# Reading the interface of a minibinder for a Kribbella protein

A phenylalanine on one of the target's strands gives this binding site its character, offering an oily ring among loops rich in acidic side chains. The target is a DUF4265 domain-containing protein from Kribbella, possibly just one domain of it, and the binder is a helical minibinder of 79 residues.

Target sequence: MPTIIILSPDADGFELAKDRFEESIVDGFGAQAASLVPRAGDESPVDVAARIDRPGEPAFQIFHFRTGDSISTDGTDEQAVEVMLWARSILPDDPGGRIWAVDEAYNGHVELRTGMTKDDIEASRVDHAVDPPELLQTPRECTR

Starting binder: MSEYERRFEESINDPQGLIELLIAAFDALTKNYVGNEEAKEVSSLIVSIVRKAPKQGKLDLDAGRKAMRLFFAVLRANQ

Modelled complex:
Amino acid sequence: MPTIIILSPDADGFELAKDRFEESIVDGFGAQAASLVPRAGDESPVDVAARIDRPGEPAFQIFHFRTGDSISTDGTDEQAVEVMLWARSILPDDPGGRIWAVDEAYNGHVELRTGMTKDDIEASRVDHAVDPPELLQTPRECTR
Amino acid sequence: MSEYERRFEESINDPQGLIELLIAAFDALTKNYVGNEEAKEVSSLIVSIVRKAPKQGKLDLDAGRKAMRLFFAVLRANQ
């Protein structure tokens, strides 16, 4: 799974300010390994990218969405798990809604909870072909 | 593509029509553009816009219109 997106299926979700994301990248990955690259303007849904370049692995990126309610990464499967654990650790213990990591085709998700291990992440995937998500609900409820 | 554009013009001030179009765009992005970074970004933006509308009691029309314009940019770049 080359790309994952961390978001919420719920209306309240989570909110991560750009400055908090940038600080958390430095704290979690180190100033020597992490480079923060702003995206100018509002033409992209992403406002800043963090490039993580550590010895012994491919460089990868973590993206902060301008809305503050999503993060994504283009890392390997192992790097993506690290990002999932890091992201959950910097978000509130009691968030406003569920926190999911989804693949880019939305074929499955993992619900992220505090204290999960790597093995917990790997064991917790929900296959959307078996349990279809209701992420995008009927328009009538959205227009009341 | 011209069908999406026609629907967008017809729905530009219609929250119901725009939500339906956003969901159609999301389906196309997640099925036909896997591996495309811009498509991934736009699909996540659509989820953010649509999931918040029930609690807000309305669709954020400006955000929805922007997301549709970004969707059209993805389509154009991949023709």

Every structure and outcome here is a model's prediction, plausible but never checked by measurement.

At the start, the binder's third helix runs from the target's F65 to its acidic D10, D12 and D69, while helix 2 leans on the target's Y106 and L136. Each mutant is compared with the baseline, the best design so far. Swaps always refer to the binder.

1. Do you think E41Y pushes the binder's affinity up or down? Result: down, the model predicts. On helix 3, E41 rests against the target's P45, V46 and F65 and forms a salt bridge with its R39. Tyrosine keeps the packing but cannot supply the charge, and the binder's L70 also loses touch with P45. The missing salt bridge is the likely cost.

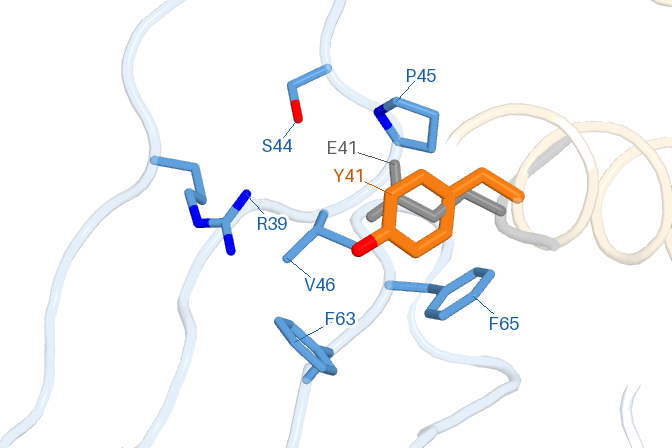
E41Y, with the old side chain gray, the new one orange, and target residues including R39, P45 and F65 blue. Throughout, dashed lines are the polar contacts of just the one model drawn; the text counts only contacts that most of the models share.

2. Would Q16Y+R51N strengthen the binder's grip? Result: no, the predicted grip is far weaker. Q16 on helix 2 touches the target's T143, while R51 on helix 3 hydrogen-bonds to the target backbone at S8, D10 and A11 and pairs with D69. The mutant cannot be placed reliably on the target. Short, neutral asparagine seems a poor substitute in that network, but either swap could be responsible.

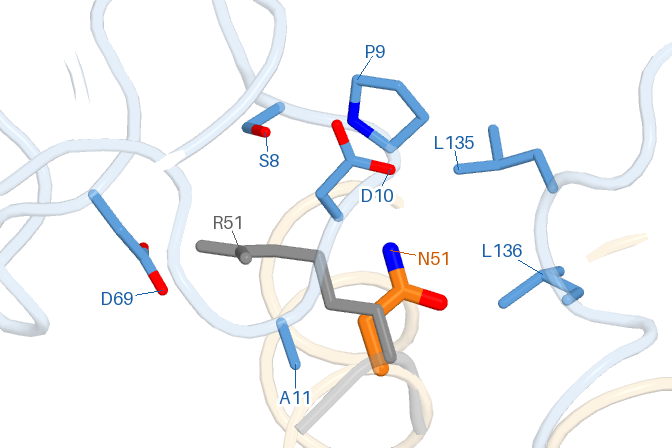
R51N beside the target's S8, D10, A11 and D69.

3. Does Q16I+K66N outperform the baseline at binding? Result: no, it is predicted to underperform badly. In the baseline, Q16 meets the target's T143, and K66 on helix 4 hydrogen-bonds to the backbone of target D42, despite the like charge of target R66 nearby. The model finds no trustworthy arrangement for the mutant, so contacts cannot tell us which swap hurts.

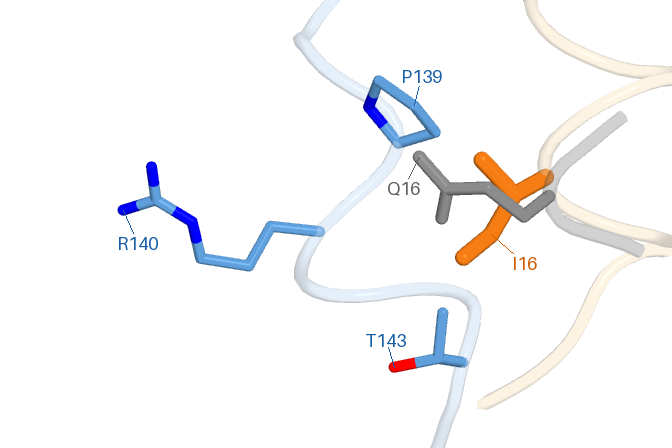
Q16I near the target's P139, R140 and T143.

4. Which way would you expect G35Y+L70V to move affinity? Result: far down, by prediction. The binder's G35, in the loop before helix 3, makes a backbone hydrogen bond to target E104, and L70 on helix 4 leans on target P45. A bulky ring might disturb the loop, or a shorter valine might fall short of the proline, but the modelled complex is too uncertain to say.

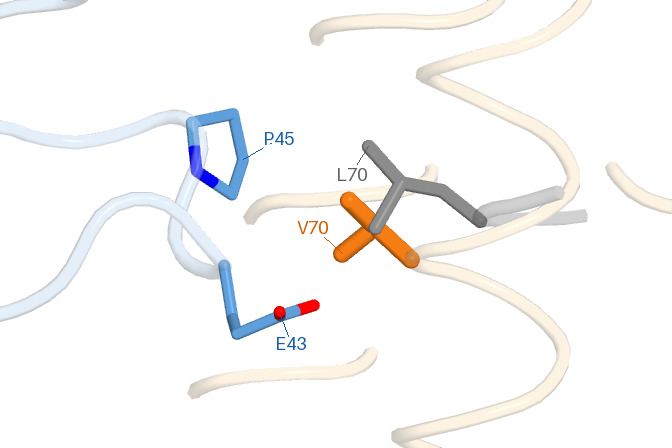
L70V beside the target's E43 and P45.

5. Would E37Q+R51K tighten the hold on the target? Result: yes, predicted binding is far stronger, and this becomes the baseline. On helix 3, E37 only grazes the target's T3 and F63, whereas Q37 settles against F63. K51 keeps the salt bridge to target D69 but, of arginine's backbone hydrogen bonds, only the one to S8. The binder's S44 also loses target I5 and S70. Shedding a negative charge near an acidic target may help, though neither swap is tested alone.

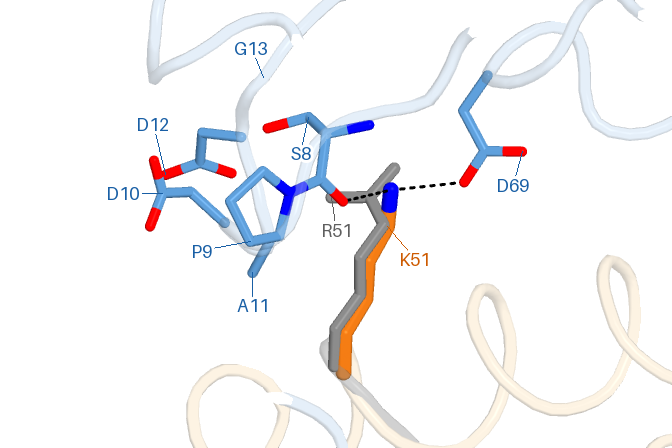
R51K with the target's S8 to G13 loop and D69.

6. Does S44V bind better than the baseline? Result: yes, in the model it does, and it carries forward. S44 on helix 3 touches only the target's F65, while valine reaches both F65 and I5. These two strand residues form a nonpolar patch, which probably prefers a small hydrocarbon side chain to a hydroxyl with no partner on the target.

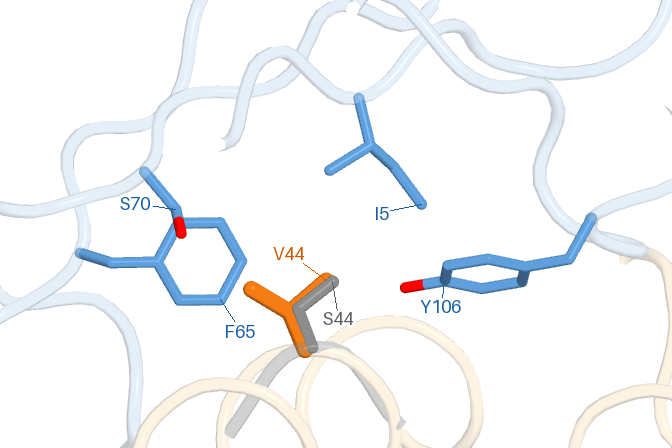
S44V among the target's I5, F65, S70 and Y106.

7. What is your guess for V34K+L45W, affinity up or down? Result: down, as computed. The binder's loop residue V34 rests on target E104, which lysine hardly reaches. On helix 3, tryptophan keeps leucine's contact with target P45 and adds target S44. The lost loop packing or the bulk of the ring could each account for the decline.

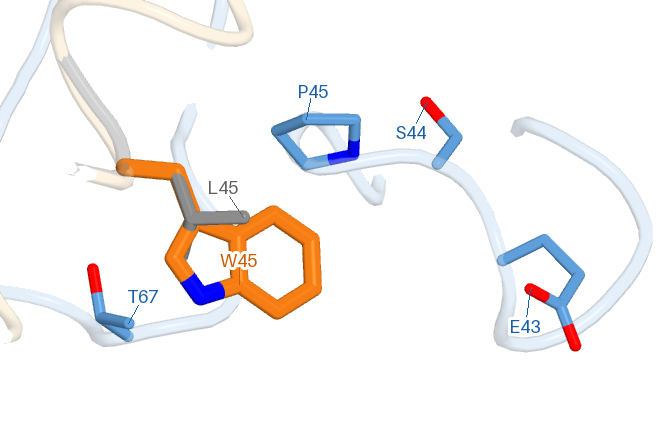
L45W beside the target's E43, S44, P45 and T67.

8. Would T30I+G35E strengthen the grip? Result: no, predicted binding stays roughly where it was, so the baseline stands. T30 on helix 2 touches the target's A105 and Y106, and isoleucine keeps only Y106. E35 gives up glycine's backbone hydrogen bond to target E104. Elsewhere, binder Q37 leaves target F63, while binder S43 gains a hydrogen bond to Y106 that may offset the losses.

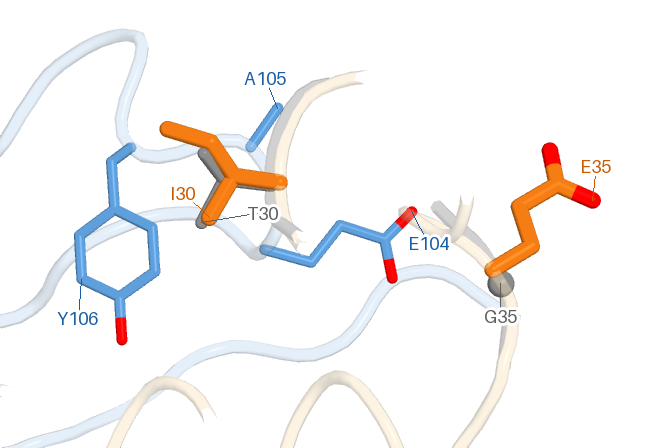
T30I+G35E with the target's E104, A105 and Y106.

9. Does S43M+K51N outperform the baseline? Result: no, its computed binding is far worse. On helix 3, S43 only brushes target Y106, and methionine finds a contact with target E104. N51 still hydrogen-bonds to the backbone of target S8 but loses D10, A11 and the D69 salt bridge. Both mutants with asparagine here fare very poorly, suggesting a need for length and positive charge, although each carries a second swap.

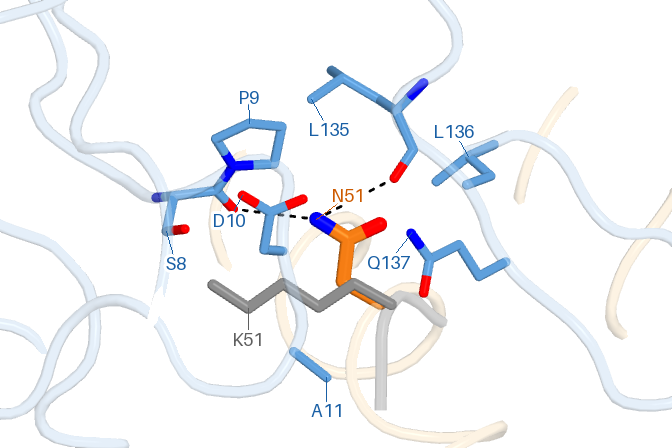
K51N beside the target's S8, P9, D10 and A11.

10. Would you say E20S+K40M raises or lowers affinity? Result: it raises predicted affinity, and both swaps join the baseline. Position 20 on helix 2 has no lasting target contact in either form. On helix 3, K40 hydrogen-bonds to target T3 and pairs with target E104, whereas methionine lies across the target's T3, I5, F65 and S72. Taking a charge away from this largely nonpolar patch may be the benefit, though E20S could also contribute.

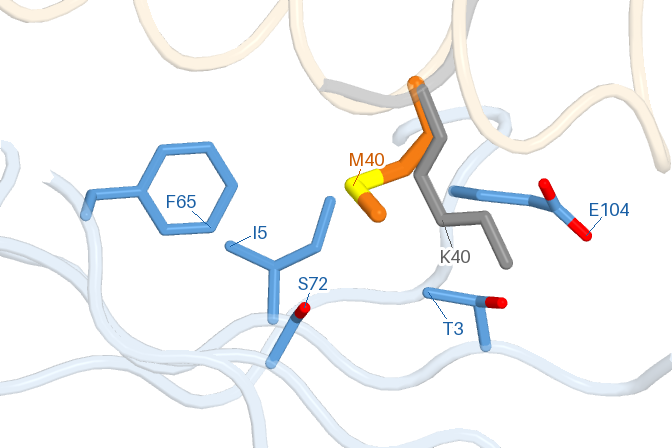
K40M among the target's T3, I5, F65, S72 and E104.

11. Would I19A+V47F give a firmer hold? Result: no, modelled binding is about the same. V47 on helix 3 touches the target's Y106 and L135, and phenylalanine extends that to L7, P9 and L136. On helix 2, A19 meets target P139, where I19 has no consistent contact in this baseline, and binder T30 loses target A105. The wider nonpolar footprint brings no clear gain, and neither swap is kept.

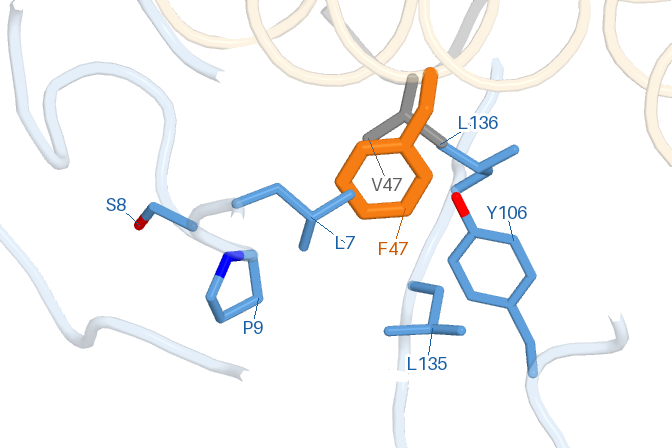
V47F among the target's L7, P9, Y106, L135 and L136.

12. Does T30K+V47F beat the baseline at binding? Result: no, they are predicted to perform alike. F47 again spreads over the same nonpolar target residues. K30 keeps threonine's contacts with target A105 and Y106, plausibly through its hydrocarbon stem. Binder I23 gains target Q137, and binder S43 hydrogen-bonds to Y106. The contacts leave unexplained why these additions earn nothing.

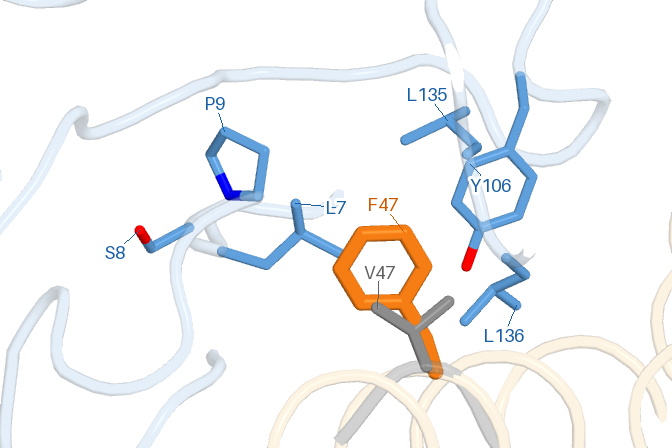
V47F with the target's L7, S8, P9, Y106, L135 and L136.

13. In your view, does I23F+V44W send affinity up or down? Result: down, according to the model. On helix 2, F23 reaches target L136, where isoleucine has no regular partner. W44 keeps valine's contacts with the target's I5 and F65 and adds L7, V102, E104 and Y106. However, the binder's M40 and E41 both lose F65, and its T30 loses Y106. Tryptophan probably crowds its neighbours off the surface, though I23F may share the blame.

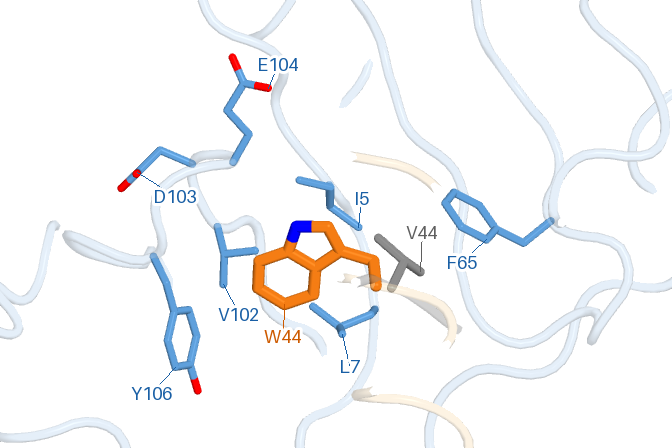
V44W among the target's I5, L7, F65, V102, E104 and Y106.

14. Would P54G+K55L strengthen binding? Result: no, the prediction hardly moves. Late in helix 3, P54 skims target C142, and glycine similarly skims target P139. L55 keeps target A11 but drops lysine's salt bridge to D12. The binder's K51 and K52 also lose their bridges to target D69, and its V47 leaves target L135. These charge pairs may be worth less than they appear, perhaps because water competes for them.

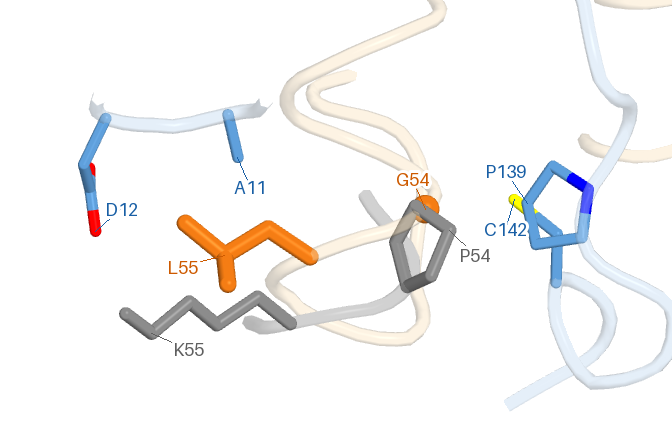
P54G+K55L near the target's A11, D12, P139 and C142.

15. Does M40A+V47F outperform the baseline? Result: no, expected binding is much the same. Alanine surrenders methionine's packing on the target's T3, I5, F65 and S72, while F47 makes its familiar broad contact. Binder Q37 gains a hydrogen bond to target T3, and binder K51 slips off target D10. Either the ring compensates, or methionine's packing matters less than the absence of lysine.

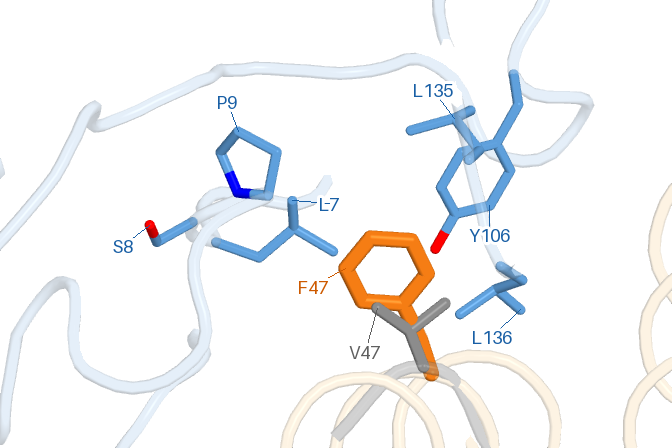
V47F beside target residues including L7, Y106 and L136.

16. Where do you think Q16E+M40T takes affinity, up or down? Result: neither direction, the model suggests. Q16 has only a glancing contact with target T143, and glutamate sits near the like charge of target E141. T40 retains the target's T3 and I5, loses F65 and S72, and hydrogen-bonds to E104. This fits the idea that several uncharged side chains can serve at position 40.

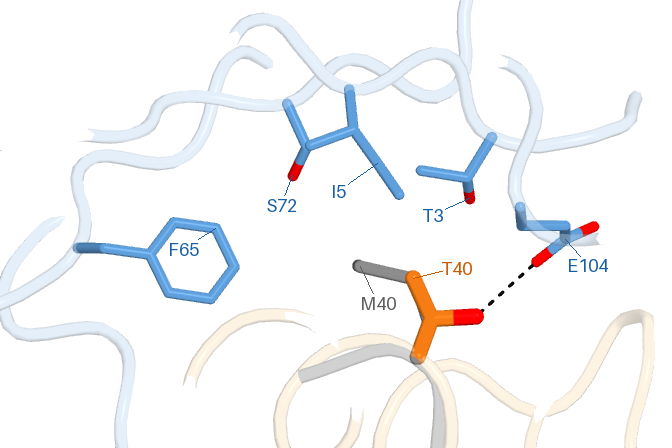
M40T among the target's T3, I5, F65, S72 and E104.

17. Would P54K improve the grip? Result: no, computed binding stays about level. Where proline scarcely meets target C142, lysine forms a hydrogen bond to target T138. Meanwhile, the binder's K51 and K52 lose their salt bridges to target D69, so gain and loss may cancel.

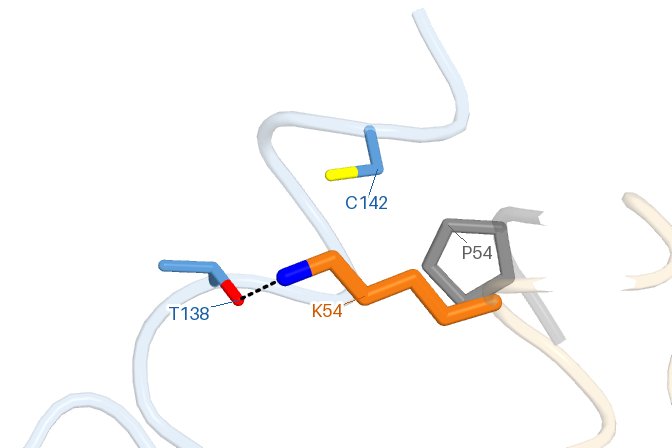
P54K near the target's T138 and C142.

The best design overall is mutant 10, which carries E20S+E37Q+K40M+S44V+R51K. It is predicted to bind far better than the start, with a confidently modelled interface.

Final binder: MSEYERRFEESINDPQGLISLLIAAFDALTKNYVGNQEAMEVSVLIVSIVKKAPKQGKLDLDAGRKAMRLFFAVLRANQ

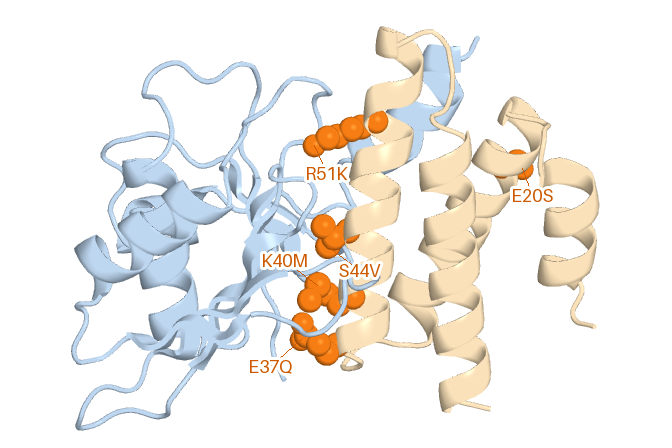
The final complex, with the target pale blue, the binder pale orange, and side chains that differ from the start as orange spheres.

So what does this target want? The predictions favor an interface carried by binder helix 3, with modest, uncharged side chains over the target's I5 and F65. Valine at binder position 44 has the cleanest support. Methionine suits position 40, although alanine and threonine hold level in paired swaps. Around this core, the model favors glutamate at 41 for target R39, and glutamine at 37 together with lysine at 51, which reaches the target's S8 to A11 loop. The binder's F26, T30, V34 and L70 supply flanking contacts.

The predictions argue against trading the charge at binder position 41 for tyrosine and, less certainly because the swaps come in pairs, against asparagine at 51 or tryptophan at 44 or 45. The combinations Q16I+K66N and G35Y+L70V are also best avoided. Positions 30, 47, 54 and 55 accept the swaps tried without clear gain, so touching more of this target does not by itself improve predicted binding.